# Designing a nanobody against CrdC

An isoleucine on a strand of CrdC, a protein from Archangium gephyra, marks the site where the starting nanobody sits. With nearby aliphatic residues, it forms a hydrophobic patch beneath the nanobody's CDR2 loop, while CDR3 reaches a more polar area alongside.

Target sequence: MATGSRSITGMLLCRAGHQRVAFSAHEVATIESPGTFGGLAGSACQAFGAATGAERILVAASGEAVGVDALEIDSEPHTVLPAPTVLERVAGGSLRGFVQLRGGLWPLMSLVEFGRFLAPGAREAA

Starting nanobody: EVQLVESGGGTVQPGGSLRLSCEVSGTNFDRDLLGWDRQAPGKQRELVATIFPGGSTIYADSVKGRFAISRDKDKNTVYLEMNNLKPEDTAVYYCDVITFRGSDGGGVRSWGQGTQVTVSS

This is the structural model for those sequences.
């Protein structure tokens, strides 16, 4: 864990099925719909066990993409609570910590690492 | 230091149009999260529009279809085109920027002094 408390400003607060997930807006280059996105995107909704497909696709500048059901921008500063070491490998090492807001605890995920973890082609290579 | 200078506010009749401008300096304009907020008297500040580095936009429901955010990277300027203005759009409008630095993904939000928009009959 890093020493000292950390803060984040600029998040996309996402819903994926019944789960909450947050991403740093810093990693987001574009937000697309399934009809406009020409690449492959893994679904956070399906990764969390939901039956529905994604309504929005978050795309990093480097091309990694994650589908979610809904999103909202949060522009206020929040403290990032560190994750225990036992969780450092969650979802391919994409968990950055947690933020407390809106009456809940939101996992803060790296878009790039989570997108790589969810990528459909990665599973074929195994 | 980040500097934001808003302009283009004024008084208009309902149904009128205004174009707000915001010149941004002291930051990497091409990689920042840029937007407009507003605050009416006695109300909370609310997000109006946001534009991402790749050009994607998000709008508050109350302004969708009437407002358009854009930017000019050569002039380091963010615009808000406001059409079909209504009395409830009366507010101080703030240009804001979230700048990102370091590997931890933390951002710093800055905003200007604001520009008044008044929609009155």
């Amino acid at each position: 864990m890093a020493t000292g408390s950390r803060s984040i400003t600029g998040m996309l607060l996402c819903r994926a099925g019944h789960q909450r997930v947050a991403f740093s807006a810093h990693e987001v280059a574009t937000i697309e719909s399934p009809g406009t996105f020409g690449g492959l995107a893994g679904s956070a909704c399906q990764a969390f066990g939901a039956a529905t497909g994604a309504e929005r696709i978050l795309v990093a500048a480097s091309g990694e993409a994650v589908g979610v059901d809904a999103l909202e921008i949060d522009s206020e500063p929040h403290t990032v609570l560190p994750a225990p070491t036992v969780l450092e490998r969650v979802a391919g090492g994409s968990l950055r910590g947690f933020v407390q807001l809106r009456g809940g605890l939101w996992p803060l995920m790296s878009l790039v690492e989570f997108g790589r973890f969810l990528a459909p082609g990665a599973r074929e290579a195994a | 230091e980040v500097q934001l200078v808003e302009s283009g506010g004024g008084t208009v009749q309902p149904g009128g149009s205004l174009r707000l401008s915001c010149e941004v300096s002291g930051t990497n304009f091409d990689r920042d999260l840029l937007g407009w907020d507003r605050q009416a008297p006695g109300k909370q500040r609310e997000l109006v529009a946001t534009i991402f580095p790749g050009g994607s936009t998000i709008y508050a429901d109350s302004v969708k279809g009437r407002f358009a955010i854009s930017r000019d990277k050569d002039k380091n300027t963010v615009y808000l085109e406001m059409n079909n203005l209504k009395p409830e759009d009366t507010a101080v409008y703030y240009c804001d920027v979230i700048t990102f630095r370091g590997s931890d993904g933390g951002g710093v939000r800055s905003w200007g002094q604001g520009t008044q928009v008044t929609v009155s009959s």

Every structure here, and every gain, loss or lack of change, is computed rather than measured. Numbering runs sequentially along each chain and follows no antibody scheme. All mutations are in the nanobody, and each round is built on and compared with the current lead, the best design so far.

## The hydrophobic patch and the strand at target Thr9

Round 1, p.Phe52Leu + p.Ile58Tyr + p.Arg109Gly, is predicted to impair binding severely. In the starting nanobody, Phe52 rests on target Leu12, Val28, Ile31 and Ile73, and Ile58 on target Ile31, Leu71 and Ile73. Its Arg109 lies against target Ser75 and forms a salt bridge with Glu76. The variant cannot be placed reliably on the target. A smaller side chain over the patch, an added hydroxyl and a lost charge could each contribute.

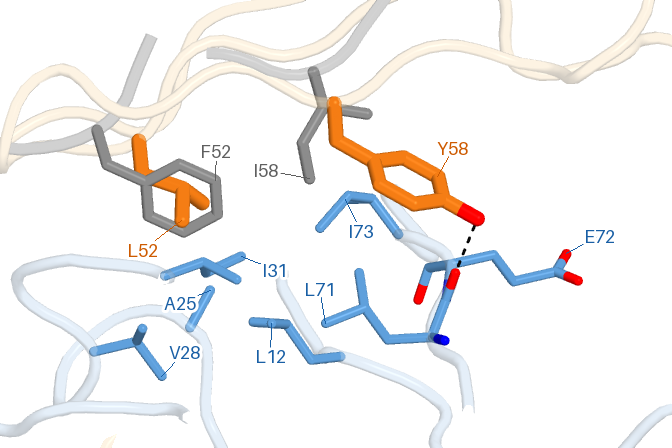
The sites of p.Phe52Leu + p.Ile58Tyr, with old side chains in gray, new ones in orange and target residues, including Leu12, Ile31 and Ile73, in blue. These views use one predicted model apiece and draw its polar contacts as dashes; some don't hold up in repeat predictions, and the text doesn't count them.

In round 2, p.Ile98Pro is predicted to impair binding greatly. The nanobody's Ile98, in CDR3, contacts target Thr9, Gly10 and Ser75, and no dependable complex emerges with proline there. Proline restricts the backbone and lacks an amide hydrogen, so it may distort the base of the loop as well as remove packing.

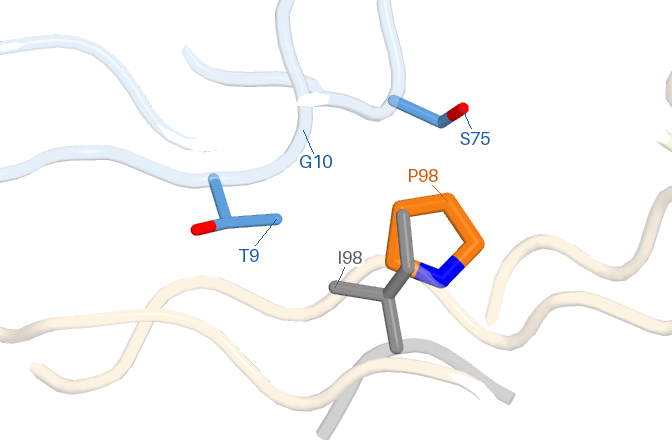
The p.Ile98Pro mutation beside target Thr9, Gly10 and Ser75.

Round 3 combines p.Ile58Leu + p.Gly105Ala + p.Arg109Tyr and is predicted to impair binding sharply. Leucine keeps nanobody position 58 hydrophobic but branches differently, and tyrosine cannot replace the salt bridge to target Glu76. The nanobody's Gly105 only grazes target Ile8 and Ser24, though its flexibility may matter. The variant's placement is uncertain, and these effects cannot be separated.

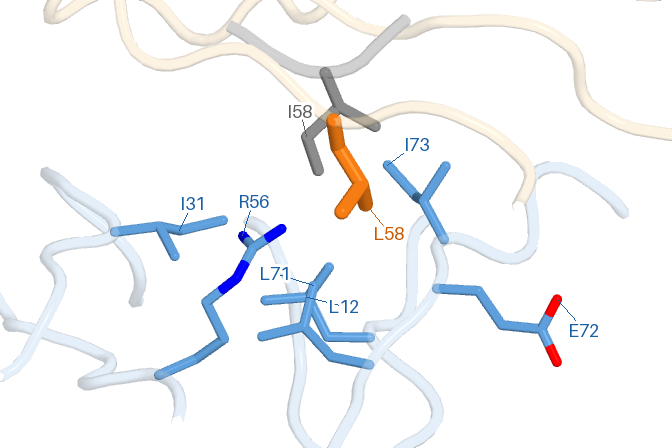
The p.Ile58Leu mutation with target residues including Ile31, Leu71 and Ile73.

Round 4, p.Gly54Asn + p.Gly105Leu + p.Gly107Ala, is predicted to impair binding heavily, so the starting design remains the current lead. Before the change, nanobody Gly54 and Gly107 make backbone hydrogen bonds to target Ala29 and Thr9, respectively. Afterwards there is no trustworthy pose. Side chains in place of these glycines may block a close approach or disfavor the loop shapes that allow it.

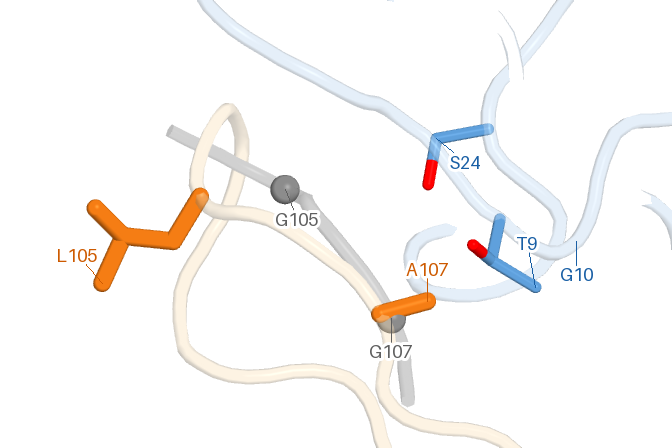
The p.Gly105Leu + p.Gly107Ala mutations, laid onto the earlier design's pose near target Thr9, Gly10 and Ser24.

## The strand at target Ala29 and the polar rim

Round 5 makes p.Gly54Arg, which is predicted to improve binding and is carried forward. Where glycine offers a backbone hydrogen bond to target Ala29, arginine lies against target Ala29, Thr30 and Ala61. No salt bridge appears, so the benefit probably comes from the long side chain covering more surface beside CDR2.

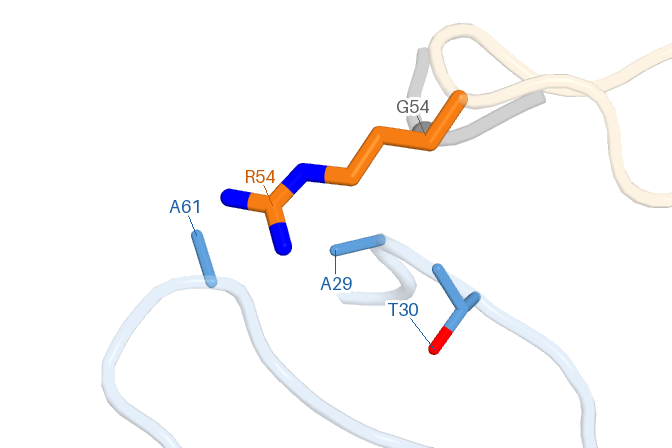
The p.Gly54Arg mutation with target Ala29, Thr30 and Ala61.

In round 6, p.Arg31Phe + p.Phe100Leu + p.Gly102Thr is predicted to impair binding severely. The mutated residues all lie near the target's helical His26: nanobody Phe100 packs against it, while Arg31 in CDR1 and Gly102 in CDR3 just brush it. Losing an aromatic partner for the histidine is a plausible cause, but the variant gives no reliable structure in which to check this.

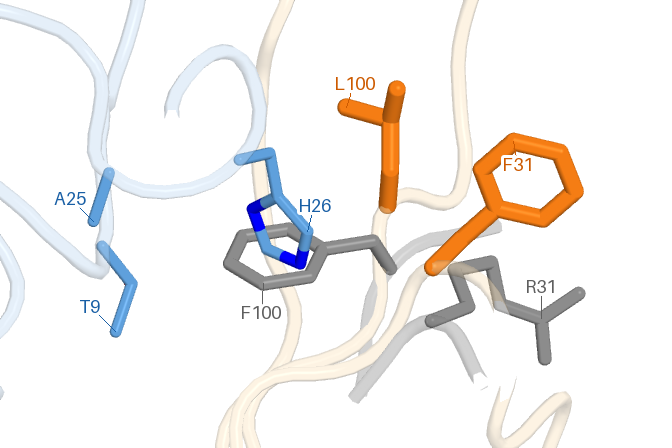
The p.Arg31Phe + p.Phe100Leu mutations near target Thr9, Ala25 and His26.

Round 7, p.Arg31Tyr + p.Arg54Gly + p.Ser103Val, is predicted to impair binding. Nanobody positions 31 and 103 go from skimming target His26 to making no lasting contact. The restored Gly54 bonds to the backbone of target Ala29 but gives up the arginine's packing, and nanobody Arg109 gains a hydrogen bond to the backbone of target Ser75. Given round 5, the reversion probably explains at least part of the decline.

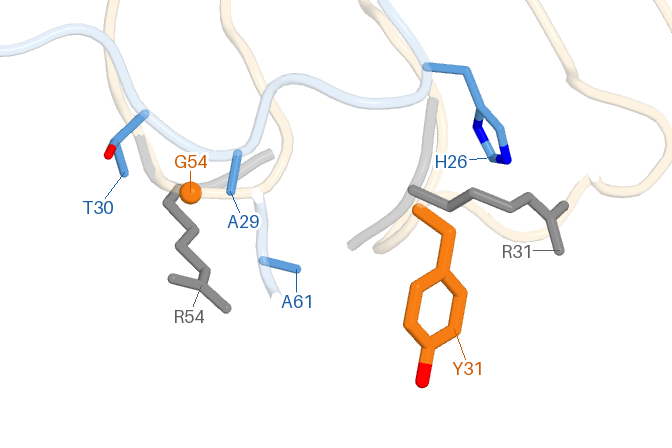
The p.Arg31Tyr + p.Arg54Gly mutations with target His26, Ala29, Thr30 and Ala61.

Round 8 introduces p.Ser56Thr + p.Phe100Leu + p.Arg109Asp and is predicted to impair binding greatly. In the current lead, Ser56 sits against target Thr30 and Ile31 and hydrogen-bonds to the latter's backbone. The variant, which has no convincing pose, adds a methyl group there and again removes the ring beside target His26. It also turns the positive partner of target Glu76 into an acid that would be expected to repel it.

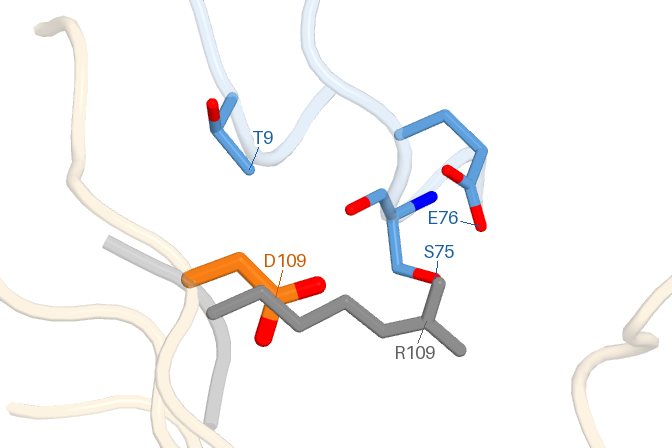
The p.Arg109Asp mutation beside target Thr9, Ser75 and Glu76.

In round 9, p.Ile98Leu is predicted to leave binding about the same, and it is not kept. Leucine retains the contact with target Thr9 and trades Ser75 for Gly10, while nanobody Phe100 picks up target Ala25. Together with round 2, this suggests that position 98 accepts either branched aliphatic shape but not proline's constrained ring.

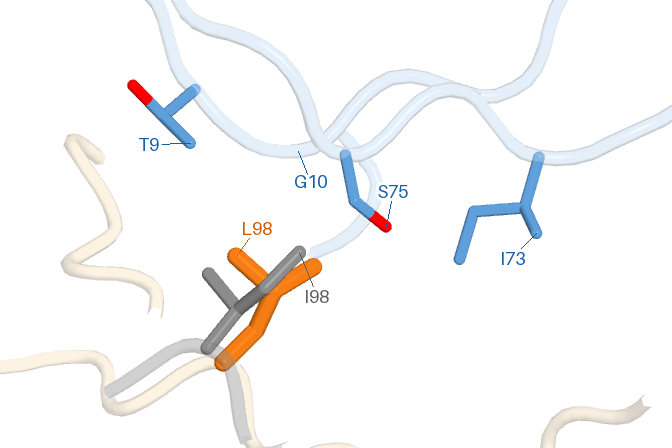
The p.Ile98Leu mutation among target Thr9, Gly10, Ile73 and Ser75.

## The helix at target Ala25

Round 10, p.Leu33Phe, is predicted to impair binding sharply. The nanobody's Leu33, in CDR1, makes only glancing contact with target Ala25, yet the phenylalanine variant has no credible placement. So light a contact does not explain the result, although the larger ring may crowd neighboring loops.

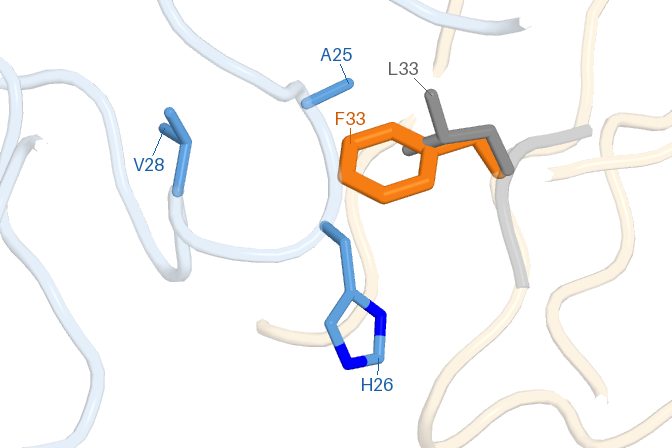
The p.Leu33Phe mutation near target Ala25, His26 and Val28.

In round 11, p.Leu33Trp + p.Phe100Thr + p.Gly107Gln is predicted to impair binding heavily. It puts a still larger ring near target Ala25, shrinks the side chain against His26 and replaces a glycine whose backbone bonds to Thr9. The resulting complex is too uncertain to interpret. Bulk at nanobody position 33 would fit round 10, but any of these mutations could be responsible.

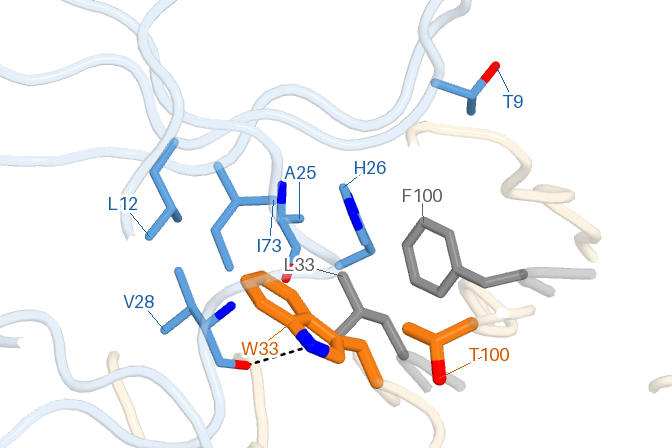
The p.Leu33Trp + p.Phe100Thr mutations with target residues including Ala25, His26 and Val28.

Round 12 makes p.Leu33Asp, which is predicted to impair binding severely. The leucine's light touch on target Ala25 again gives way to an unresolved pose. Because aspartate is small, crowding cannot account for every result here. Nanobody position 33 may need both moderate size and nonpolar character, perhaps to support the loops around it.

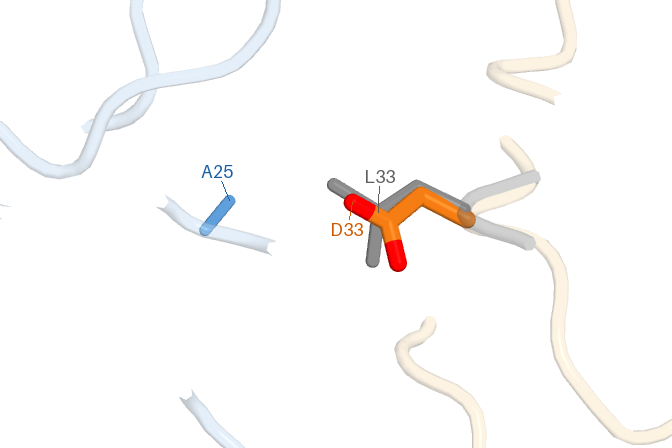
The p.Leu33Asp mutation, laid onto the earlier design's pose beside target Ala25.

## The strands at target Thr30 and Ile73, and the loop at Glu76

Round 13, p.Ser56Gly + p.Gly102Ser + p.Arg109Lys, is predicted to improve binding, and its mutations join Arg54 in the current lead. Nanobody Gly56 exchanges the serine's contacts with target Thr30 and Ile31 for a backbone hydrogen bond to Thr30. Nearby, nanobody Phe52 gains packing on target Thr30, while nanobody Pro53 meets target Ala29 and Arg54 pairs backbones with it. Nanobody position 102 still only brushes target His26. Lys109 keeps the packing on target Ser75 and adds a hydrogen bond to it, but lacks the salt bridge to Glu76. Removing the serine side chain may let CDR2 settle closer to the strand, though no variant isolates this.

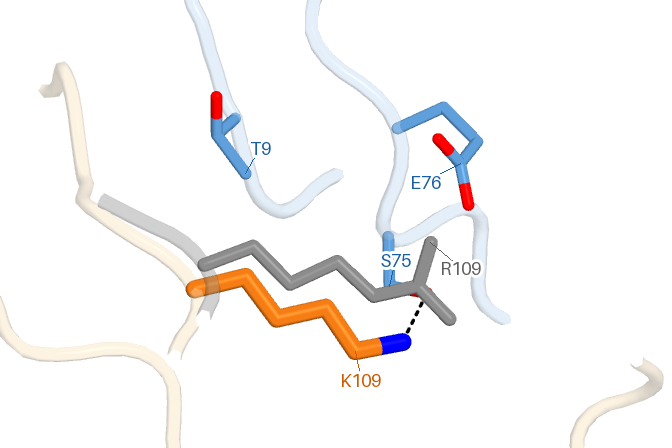
The p.Arg109Lys mutation beside target Thr9, Ser75 and Glu76.

In round 14, p.Thr50Ile + p.Arg54Lys + p.Ile58Phe is predicted to improve binding, and the variant becomes the current lead. Nanobody Ile50 meets target Ile73 as threonine does, but with a wholly nonpolar side chain. Lys54 keeps the backbone bond to target Ala29 and the packing on Ala29 and Thr30, while losing Ala61. Nanobody position 58 shifts from target Ile31 and Leu71 to Leu71, Glu72 and Ile73.

Elsewhere, nanobody Lys109 gains a salt bridge to target Glu76, although nanobody Asp37 now sits near that same negative charge. In CDR3, Gly105 loses a hydrogen bond to target Ser24, and Gly107 loses its backbone pairing with target Thr9. Better hydrophobic cover of target Ile73 may help outweigh these costs, but the credit belongs to the set.

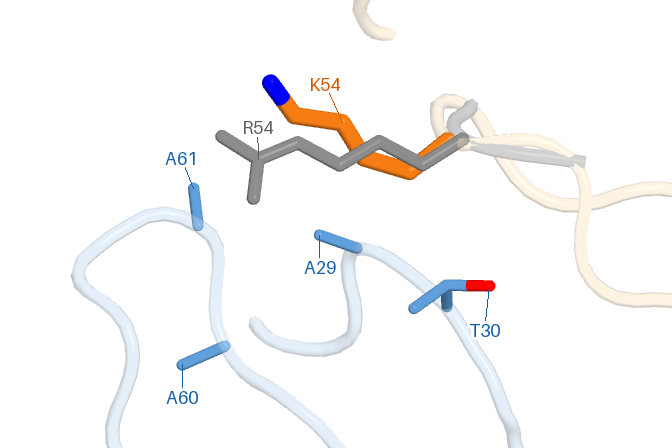
The p.Arg54Lys mutation with target Ala29, Thr30, Ala60 and Ala61.

Round 15 combines p.Ile50Val + p.Phe52Tyr + p.Gly105His and is predicted to impair binding greatly. In the current lead, Ile50 touches target Ile73, Phe52 nestles among target Leu12, Val28, Ala29, Thr30, Ile31 and Ile73, and Gly105 pairs backbones with target Thr9. The variant yields no reliable complex. Burying a hydroxyl in the patch could be costly, as could shortening nanobody position 50 or stiffening CDR3.

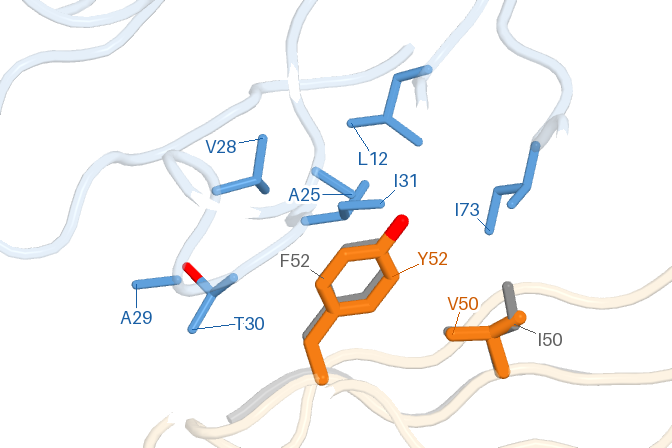
The p.Ile50Val + p.Phe52Tyr mutations with target residues including Leu12, Val28, Ile31 and Ile73.

Round 16, p.Phe58Arg, is predicted to impair binding sharply. The ring's contacts with target Leu71, Glu72 and Ile73 give way to arginine packing on Ile31, Leu71 and Ile73, with a hydrogen bond to the Leu71 backbone. The new charge, however, lies close to the target's Arg56. In the nanobody framework, Leu47 loses target Ile73, and Asp37 is no longer near target Glu76. Repulsion and poorer hydrophobic cover probably outweigh the added bond.

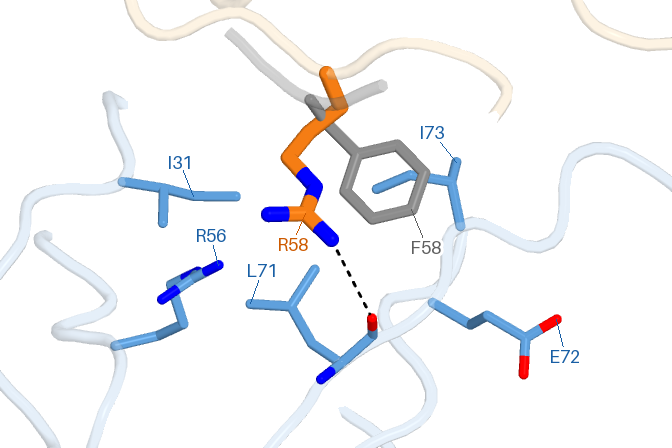
The p.Phe58Arg mutation among target Ile31, Arg56, Leu71, Glu72 and Ile73.

In round 17, p.Phe52Leu + p.Phe100Tyr + p.Gly105Asn is predicted to impair binding heavily. Of the broad footprint of nanobody Phe52, leucine keeps only target Val28. Tyr100 stays on target His26, leaves Ala25 and bonds to the Thr9 backbone, while Asn105 loses the glycine's hold on target Thr9. Nanobody Phe58 gains target Leu12 and Ile31, and nanobody Leu33 gains target Ala25. However, nanobody Leu47 leaves target Ile73, and target Ala29 loses its packing with nanobody Pro53 and its backbone bond with Lys54. The pattern suggests a loosened CDR2, though the CDR3 mutations may share the blame.

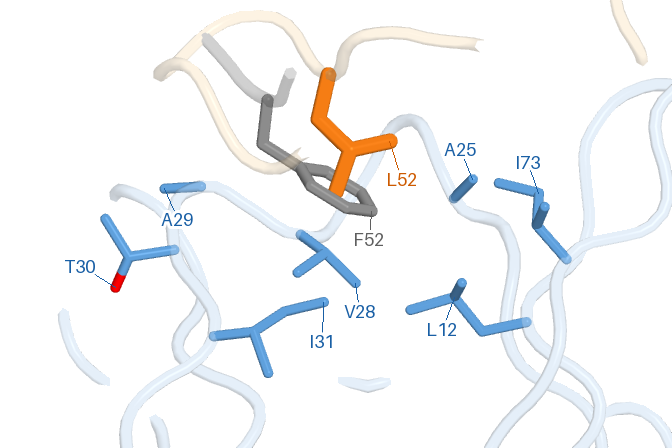
The p.Phe52Leu mutation with target residues including Leu12, Val28, Ile31 and Ile73.

## The interface as a whole

The best design is the one from round 14, and it is predicted to bind far better than the starting nanobody. Relative to the start, it carries p.Thr50Ile + p.Gly54Lys + p.Ser56Gly + p.Ile58Phe + p.Gly102Ser + p.Arg109Lys, and its interface is modelled with confidence.

Final nanobody: EVQLVESGGGTVQPGGSLRLSCEVSGTNFDRDLLGWDRQAPGKQRELVAIIFPKGGTFYADSVKGRFAISRDKDKNTVYLEMNNLKPEDTAVYYCDVITFRSSDGGGVKSWGQGTQVTVSS

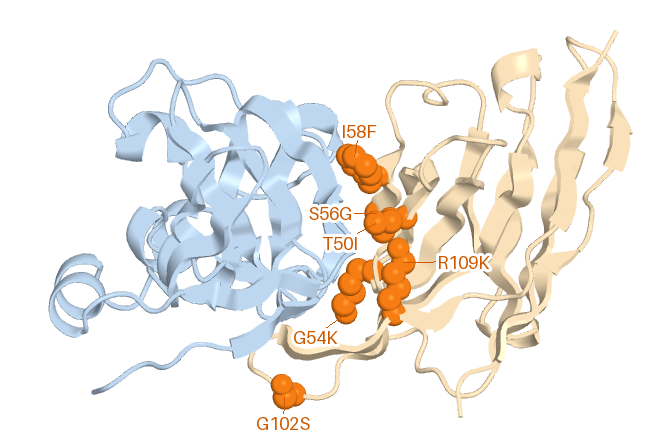
The whole final complex, with the target in pale blue, the nanobody in pale orange and the side chains that differ from the start as orange spheres.

The predictions favor a nonpolar CDR2 surface over the patch around target Ile73, with nanobody Phe52 at its center and Leu47, Ile50 and Phe58 alongside. At the strand bearing target Ala29 and Thr30, they favor a long side chain at nanobody position 54 and close backbone contact. Arginine at 54 is the only gain shown in isolation, while lysine there and glycine at 56 arrive within favorable sets.

On the polar side, the favored nanobodies have isoleucine or leucine at 98, phenylalanine at 100 against target Ala25 and His26, glycines at 105 and 107 beside target Thr9, and a positive side chain at 109 near target Ser75 and Glu76.

The clearest things to avoid in the nanobody, each predicted to impair binding on its own, are proline at 98, arginine at 58, and phenylalanine or aspartate in place of Leu33. The predictions also disfavor every variant that replaces its Phe52, Phe100, Gly105 or Gly107 or removes the positive charge at 109, although that evidence comes only from combined mutations.